Reading the interface of a nanobody designed against a Stappia protein

The starting design is a 125-residue nanobody set against the helices and strands of a putative quinol monooxygenase from Stappia, whose sequence here may be a single domain. All structures and changes in binding are computed predictions, and none has been checked by measurement.

Target: MTARPVPAPSPIPVEAPLPYTLVNIFTPTGGTADRLLDVQMQEMARMNEAAAEAGWLGNEVYWASDSSCLVVITRFTDAMAAANWRATPDFAAHLERIAPLIARVDSIPVELIASHSAQRG

Starting nanobody: EVQLVESGGGLVQPGGSLRLSCAASGFTFSSYDMAWFRQAPGKEREGVSGIDTSVGVTYYADSVKGRFTISSDNAKNTVYLQMNSLRPEDTAVYYCARVAFVTGYGLSPLFAQYWGKGTLVTVSS

This is the structural model for those sequences.
Amino acid sequence: MTARPVPAPSPIPVEAPLPYTLVNIFTPTGGTADRLLDVQMQEMARMNEAAAEAGWLGNEVYWASDSSCLVVITRFTDAMAAANWRATPDFAAHLERIAPLIARVDSIPVELIASHSAQRG
Amino acid sequence: EVQLVESGGGLVQPGGSLRLSCAASGFTFSSYDMAWFRQAPGKEREGVSGIDTSVGVTYYADSVKGRFTISSDNAKNTVYLQMNSLRPEDTAVYYCARVAFVTGYGLSPLFAQYWGKGTLVTVSS
């Protein structure tokens, strides 16, 4: 526990265990795509500190170009952290707020198999 | 291909017990959450119980708490629902599902990714 925020971002140390990564795909119900995005942004602001305390490492939020779904790539220190976070009242409140806006959610645990970078001089 | 096959339903007297099983295949069982839902005639499908197969966090609907127990056997890719002290209002088709999330606070059909065909449980005198 430190009293100060972490300084300018550093990459995750090379020796750190790989995070537990989920690809969550939210399909909005008709006409709710913009509202779903707004709620997701509001909910991140509300939940951020509690989620981080539980082992959440962050997410990346993508909008499908045709507005068909919201793709959230989220990372936790491990599967236990993800499960413990889901057991909290903050997460339950989150589900209640998004449920009227979605027709479907898919949650897909993924593993990093390879990482390729362009190799230019 | 994801497949979920329920078994163990049947006719039982009030106060009796049944154990439902759901055999899962086509995915890494220990990586996904599993749940039981039920649907009585004329009613909406409702969550009964769920389990996080990796950690063991469980959910029970208030109407079944203390009477039903969910468990998993990861070696057999199977989730179970032990139903004790059955009541006529437990009569329903019971569905196994793979779900996006199991929480201790609720279980919505909106989070089901795949469904089994269901197994009928009838509780009648």

Residues are numbered sequentially along each chain, with no antibody scheme. The nanobody's Asp33 in CDR1 and Asp52 in CDR2 form salt bridges with target Arg86. In CDR3, Phe101 lies against target Arg86, Phe91, Leu95 and Val105, while Phe111 shares Leu95 and Val105 and Leu110 touches Ala99. Each mutant is built from and compared with the reference, the best design so far.

1. Q: What do arginine in place of Ser54 and methionine in place of Val57 do in CDR2? A: The mutant is predicted to bind better and becomes the reference. The old residues only graze target Ala79 and Ala83, whereas Arg54 reaches Tyr20 and Ala79, and Met57 rests on Ala83. Longer side chains probably cover this surface better, though the paired change cannot divide the credit.

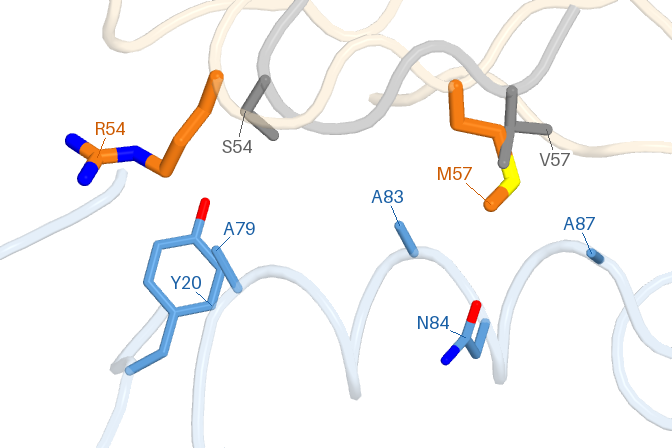
Arginine in place of Ser54 and methionine in place of Val57 near target Tyr20, Ala79 and Ala83, with old side chains gray, new ones orange and target residues blue. Each close-up shows one of several predicted models, with close polar atoms joined by dashes; the text counts only contacts that most of the models share.

2. Q: What about glutamate in place of Gln113, in CDR3? A: Computed binding goes up, and the mutation is kept. Glutamine only brushes the target strand from Arg104 to Ser107 in this reference. Glutamate lies against Asp106, with hydrogen bonds involving the backbone at Arg104 and Ser107, and the nanobody's Phe101 gains target Asn24. The closer fit apparently outweighs repulsion from Asp106.

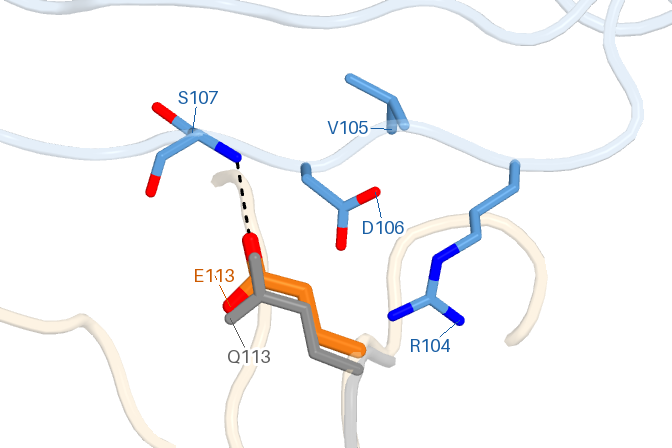
Glutamate in place of Gln113 beside target Arg104, Val105, Asp106 and Ser107.

3. Q: How does isoleucine in place of Arg54 fare? A: It scores below the reference. Arginine hydrogen-bonds to target Tyr20 and touches Ala79; isoleucine touches Ala79 and Ala83 but leaves Tyr20, and the nanobody's Phe101 loses Asn24. A branched, nonpolar side chain may fit this spot poorly.

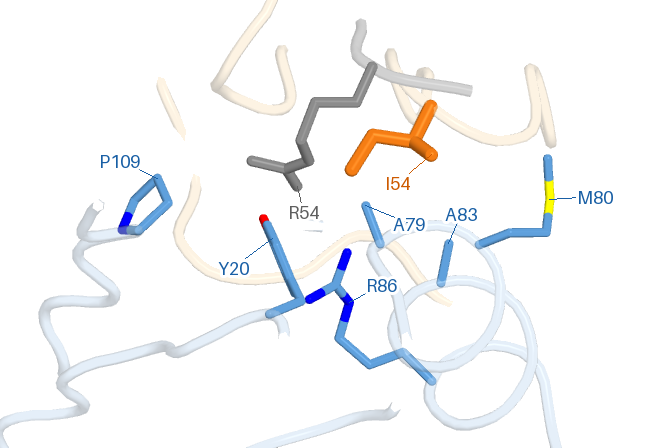
Isoleucine in place of Arg54, with target Tyr20, Ala79 and Ala83.

4. Q: What follows from proline in place of Ala100, in CDR3? A: Computed binding goes down sharply. Alanine touches target Val105 and Ser107, proline only Val105. The nanobody's Phe101 loses Asn24 and Val105, and Leu110 loses Ala99, although Phe111 picks up Ala99 and Met57 gains Asn84. Proline's constrained backbone may disturb the loop's fit.

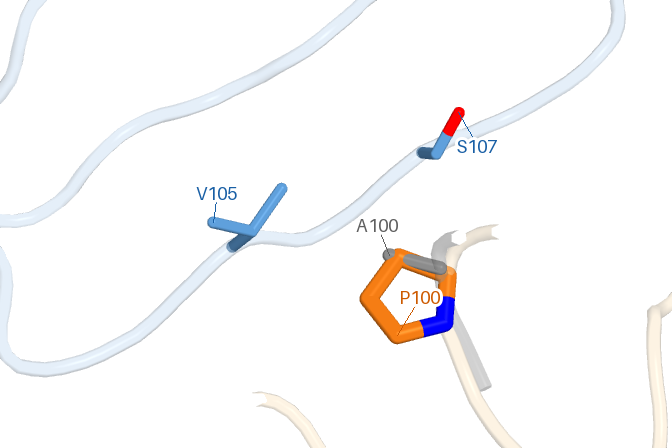
Proline in place of Ala100 beside target Val105 and Ser107.

5. Q: And proline in place of Asp33, in CDR1? A: This is predicted to be very damaging. Aspartate only skims target Arg86 in this reference, and proline makes no lasting contact. The nanobody's Arg54, Phe101 and Tyr105 lose Ala79, Asn24 and Ala87 respectively. Removing a charge near Arg86 and altering the backbone could both contribute.

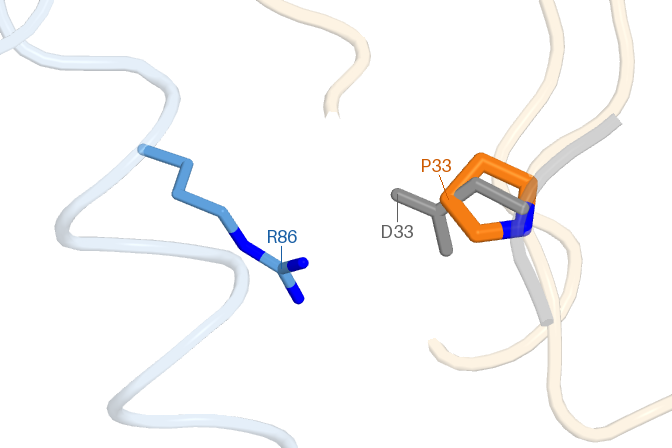
Proline in place of Asp33 near target Arg86.

6. Q: What happens with serine in place of Arg54, restoring the starting residue? A: The mutant scores about level with the reference, so arginine stays. Serine gives up the hydrogen bond to target Tyr20 and the contact with Ala79, yet little changes. This suggests that Met57 supplied the first mutant's gain, and that isoleucine's penalty involves more than losing Tyr20.

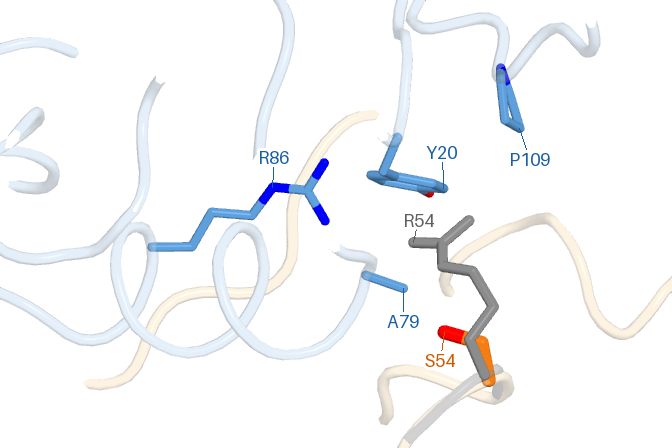
Serine in place of Arg54, with target Tyr20 and Ala79.

7. Q: How does CDR3 respond to glutamate in place of Thr103? A: The mutation is predicted to be advantageous and is carried forward. Threonine touches target Phe91, while glutamate also reaches Ala92 and Leu95. The nanobody's neighboring Val102 and Gly104 gain backbone hydrogen bonds with Arg86. Glutamate forms no salt bridge here, so the benefit plausibly comes from its longer carbon stem and a better-seated loop.

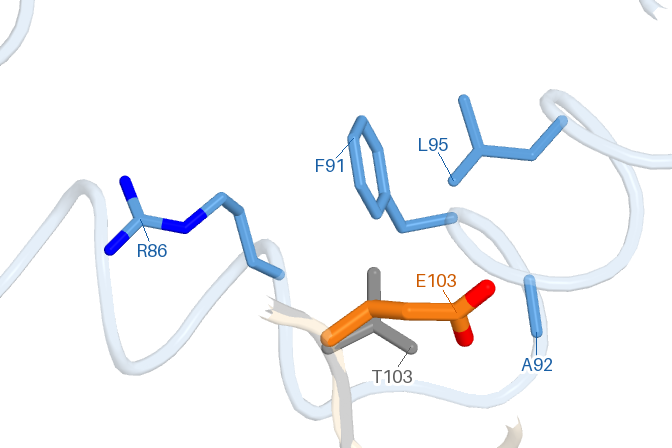
Glutamate in place of Thr103 among target Arg86, Phe91, Ala92 and Leu95.

8. Q: What comes of valine in place of Ala100 together with arginine in place of Leu110? A: The mutant scores far below the reference. Alanine had touched target Val105, and leucine Ala99 and Ile102, but the new complex cannot be modelled reliably. Crowding by valine or a charge on that nonpolar patch might be responsible; neither is isolated.

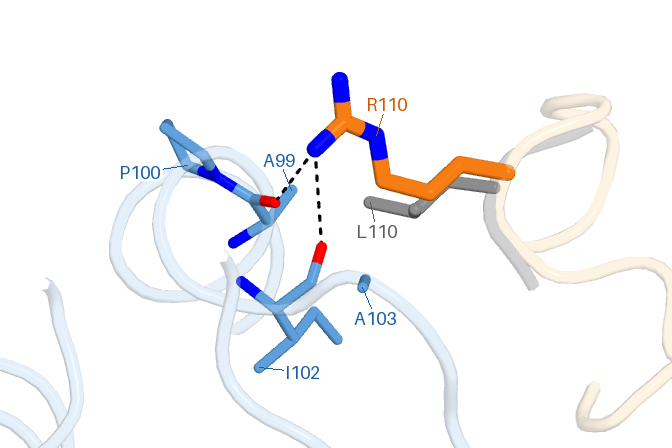
Arginine in place of Leu110, with target Ala99, Pro100, Ile102 and Ala103.

9. Q: What is the effect of threonine in place of Asp52, in CDR2? A: The mutant is predicted to bind much worse. The salt bridge to target Arg86 disappears, threonine finds no stable partner, and the nanobody shifts. Its Phe101 loses Leu95, Val102 its bond to Arg86, and Leu110 its contact with Ile102. The charge pair appears to position the whole interface.

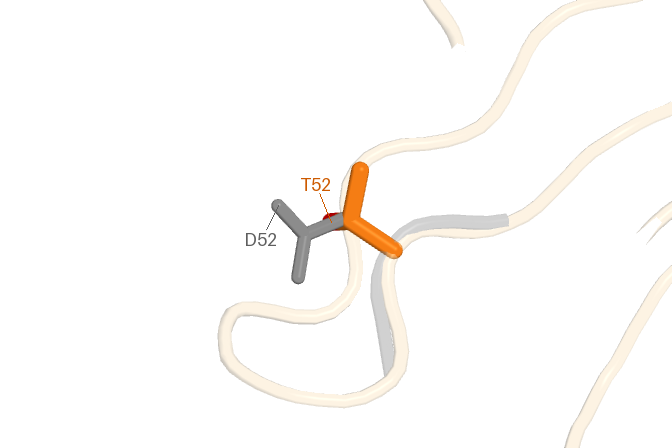
Threonine in place of Asp52, with the old binder laid onto the new pose and no target residue close enough to draw.

10. Q: What about methionine in place of Gly104 with tyrosine in place of Phe111, both in CDR3? A: Computed binding falls steeply. In the reference, glycine makes a backbone-to-backbone hydrogen bond with target Arg86, and phenylalanine covers Leu95 and Val105. The mutant has no dependable placement, so contacts cannot show which mutation is responsible.

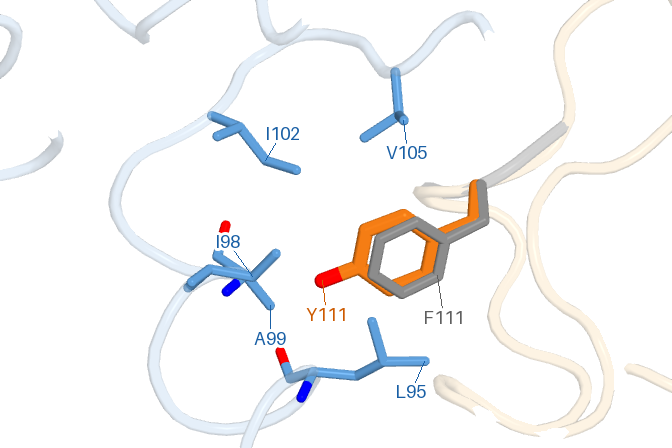
Tyrosine in place of Phe111 near target Leu95, Ile102 and Val105, with the mutant laid onto the earlier design's pose.

11. Q: How does tyrosine in place of Leu110 do? A: It is predicted to be severely damaging. Leucine sits against target Ala99 and Ile102, whereas with tyrosine the binding arrangement becomes uncertain. The patch may suit a compact aliphatic side chain better than a long, rigid one with a polar tip.

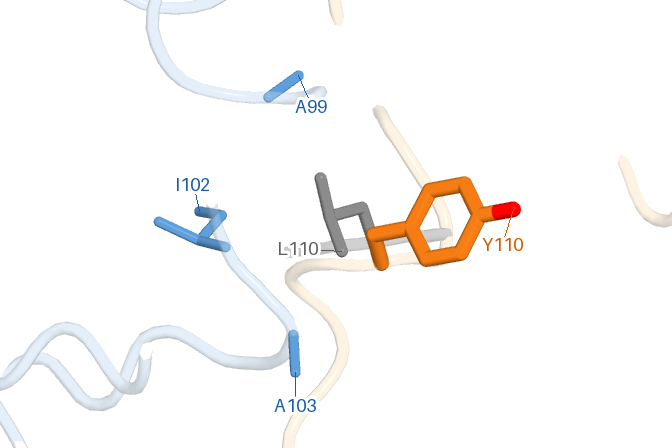
Tyrosine in place of Leu110 near target Ala99, Ile102 and Ala103, with the mutant laid onto the earlier design's pose.

12. Q: What do arginine in place of Val102 and threonine in place of Gly104 bring? A: The mutant scores well below the reference, by a large margin. Both original residues bond through their backbones to target Arg86, and no trustworthy complex emerges for the replacements. Positive charge near Arg86 or branching where glycine stood could each interfere.

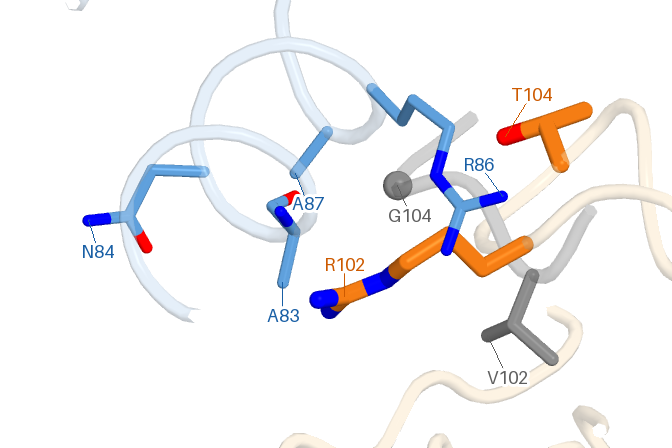
Arginine in place of Val102 and threonine in place of Gly104, with target Ala83, Asn84, Arg86 and Ala87.

13. Q: What if threonine in place of Asp52 is combined with serine in place of Gly104? A: Computed binding drops a long way. Serine hydrogen-bonds to the backbone of target Arg86, and the nanobody's Glu103 gains a salt bridge to that arginine. However, Asp33 and position 52 lose theirs, Val102 loses its hydrogen bond, and Met57 leaves Ala83. Thr52 alone already scores far lower, so serine's own effect is unclear.

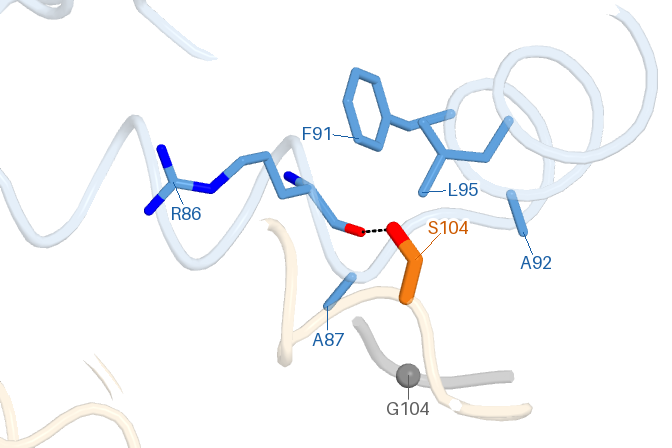
Serine in place of Gly104, with target Arg86, Ala87 and Phe91.

14. Q: And isoleucine in place of Arg54 with asparagine in place of Gly104? A: This mutant is predicted to bind worse. Isoleucine touches target Tyr20 without arginine's hydrogen bond. Asparagine trades glycine's bond to Arg86 for one to the backbone of Ala87, while the nanobody's Asp33 and Val102 lose their bonds to Arg86 and Met57 loses Ala83. Ile54 also lowers computed binding alone, so asparagine cannot be singled out.

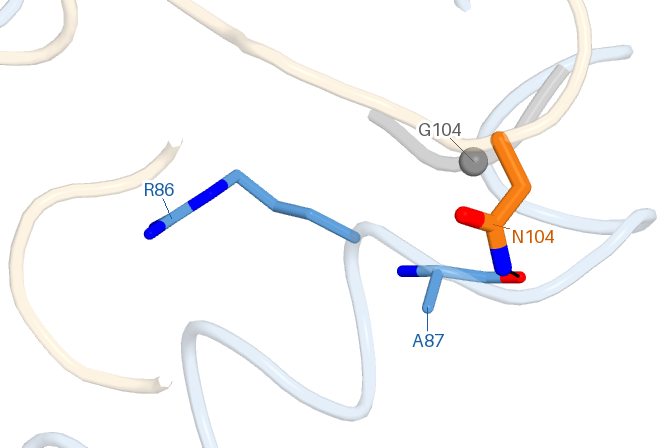
Asparagine in place of Gly104 beside target Arg86 and Ala87.

15. Q: What does tyrosine in place of Phe111 do by itself? A: Computed binding goes up, and the mutant becomes the reference. The ring keeps target Leu95 and Val105 and adds Ile102 and a hydrogen bond to the backbone of Leu95, although the nanobody's Tyr105 loses Ala87. The hydroxyl probably helps by finding a polar partner beside nonpolar surface. By inference, Met104 was the likelier problem in the tenth mutant.

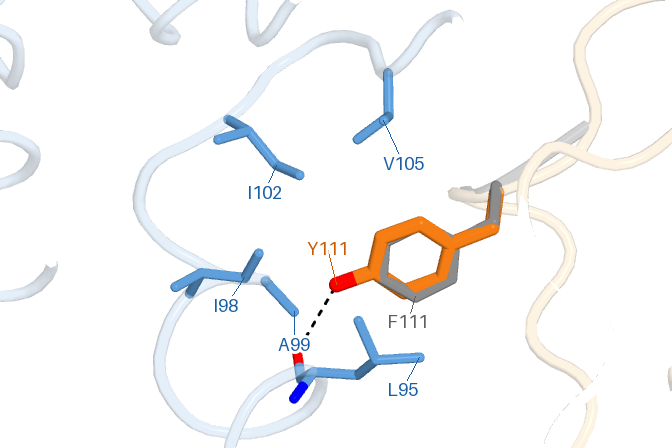
Tyrosine in place of Phe111 among target Leu95, Ile98, Ala99, Ile102 and Val105.

This last mutant is the best overall, carrying Arg54, Met57, Glu103, Tyr111 and Glu113. It is predicted to bind far better than the start, with a confidently modelled interface.

Final nanobody: EVQLVESGGGLVQPGGSLRLSCAASGFTFSSYDMAWFRQAPGKEREGVSGIDTRVGMTYYADSVKGRFTISSDNAKNTVYLQMNSLRPEDTAVYYCARVAFVEGYGLSPLYAEYWGKGTLVTVSS

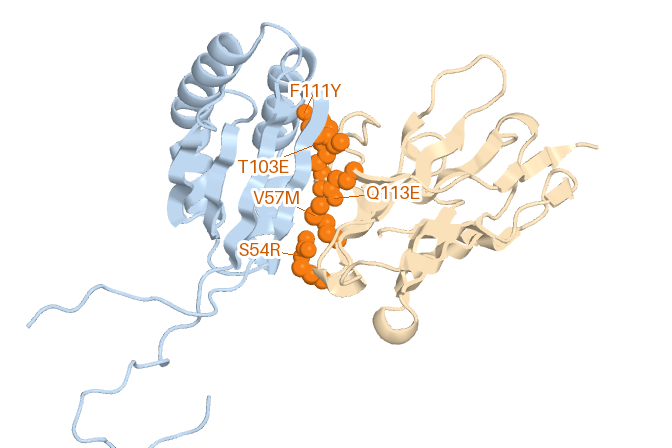
The final complex, with the target pale blue, the nanobody pale orange and side chains that differ from the start as orange spheres.

What does this target want? The predictions favor surrounding its Arg86 with the nanobody's Asp33, Asp52 and the backbone of Val102 and Gly104. Glycine is the prudent choice at 104, though it was never replaced alone. The target's nonpolar surface, including Phe91, Leu95, Ala99, Ile102 and Val105, suits the nanobody's aromatic Phe101, small Ala100, aliphatic Leu110 and hydrogen-bonding Tyr111. Glutamate is favored at nanobody positions 103 and 113, and probably methionine at 57, while 54 accepts arginine or serine. The predictions argue against losing the charge at 52, proline at 33 or 100, isoleucine at 54 and tyrosine at 110.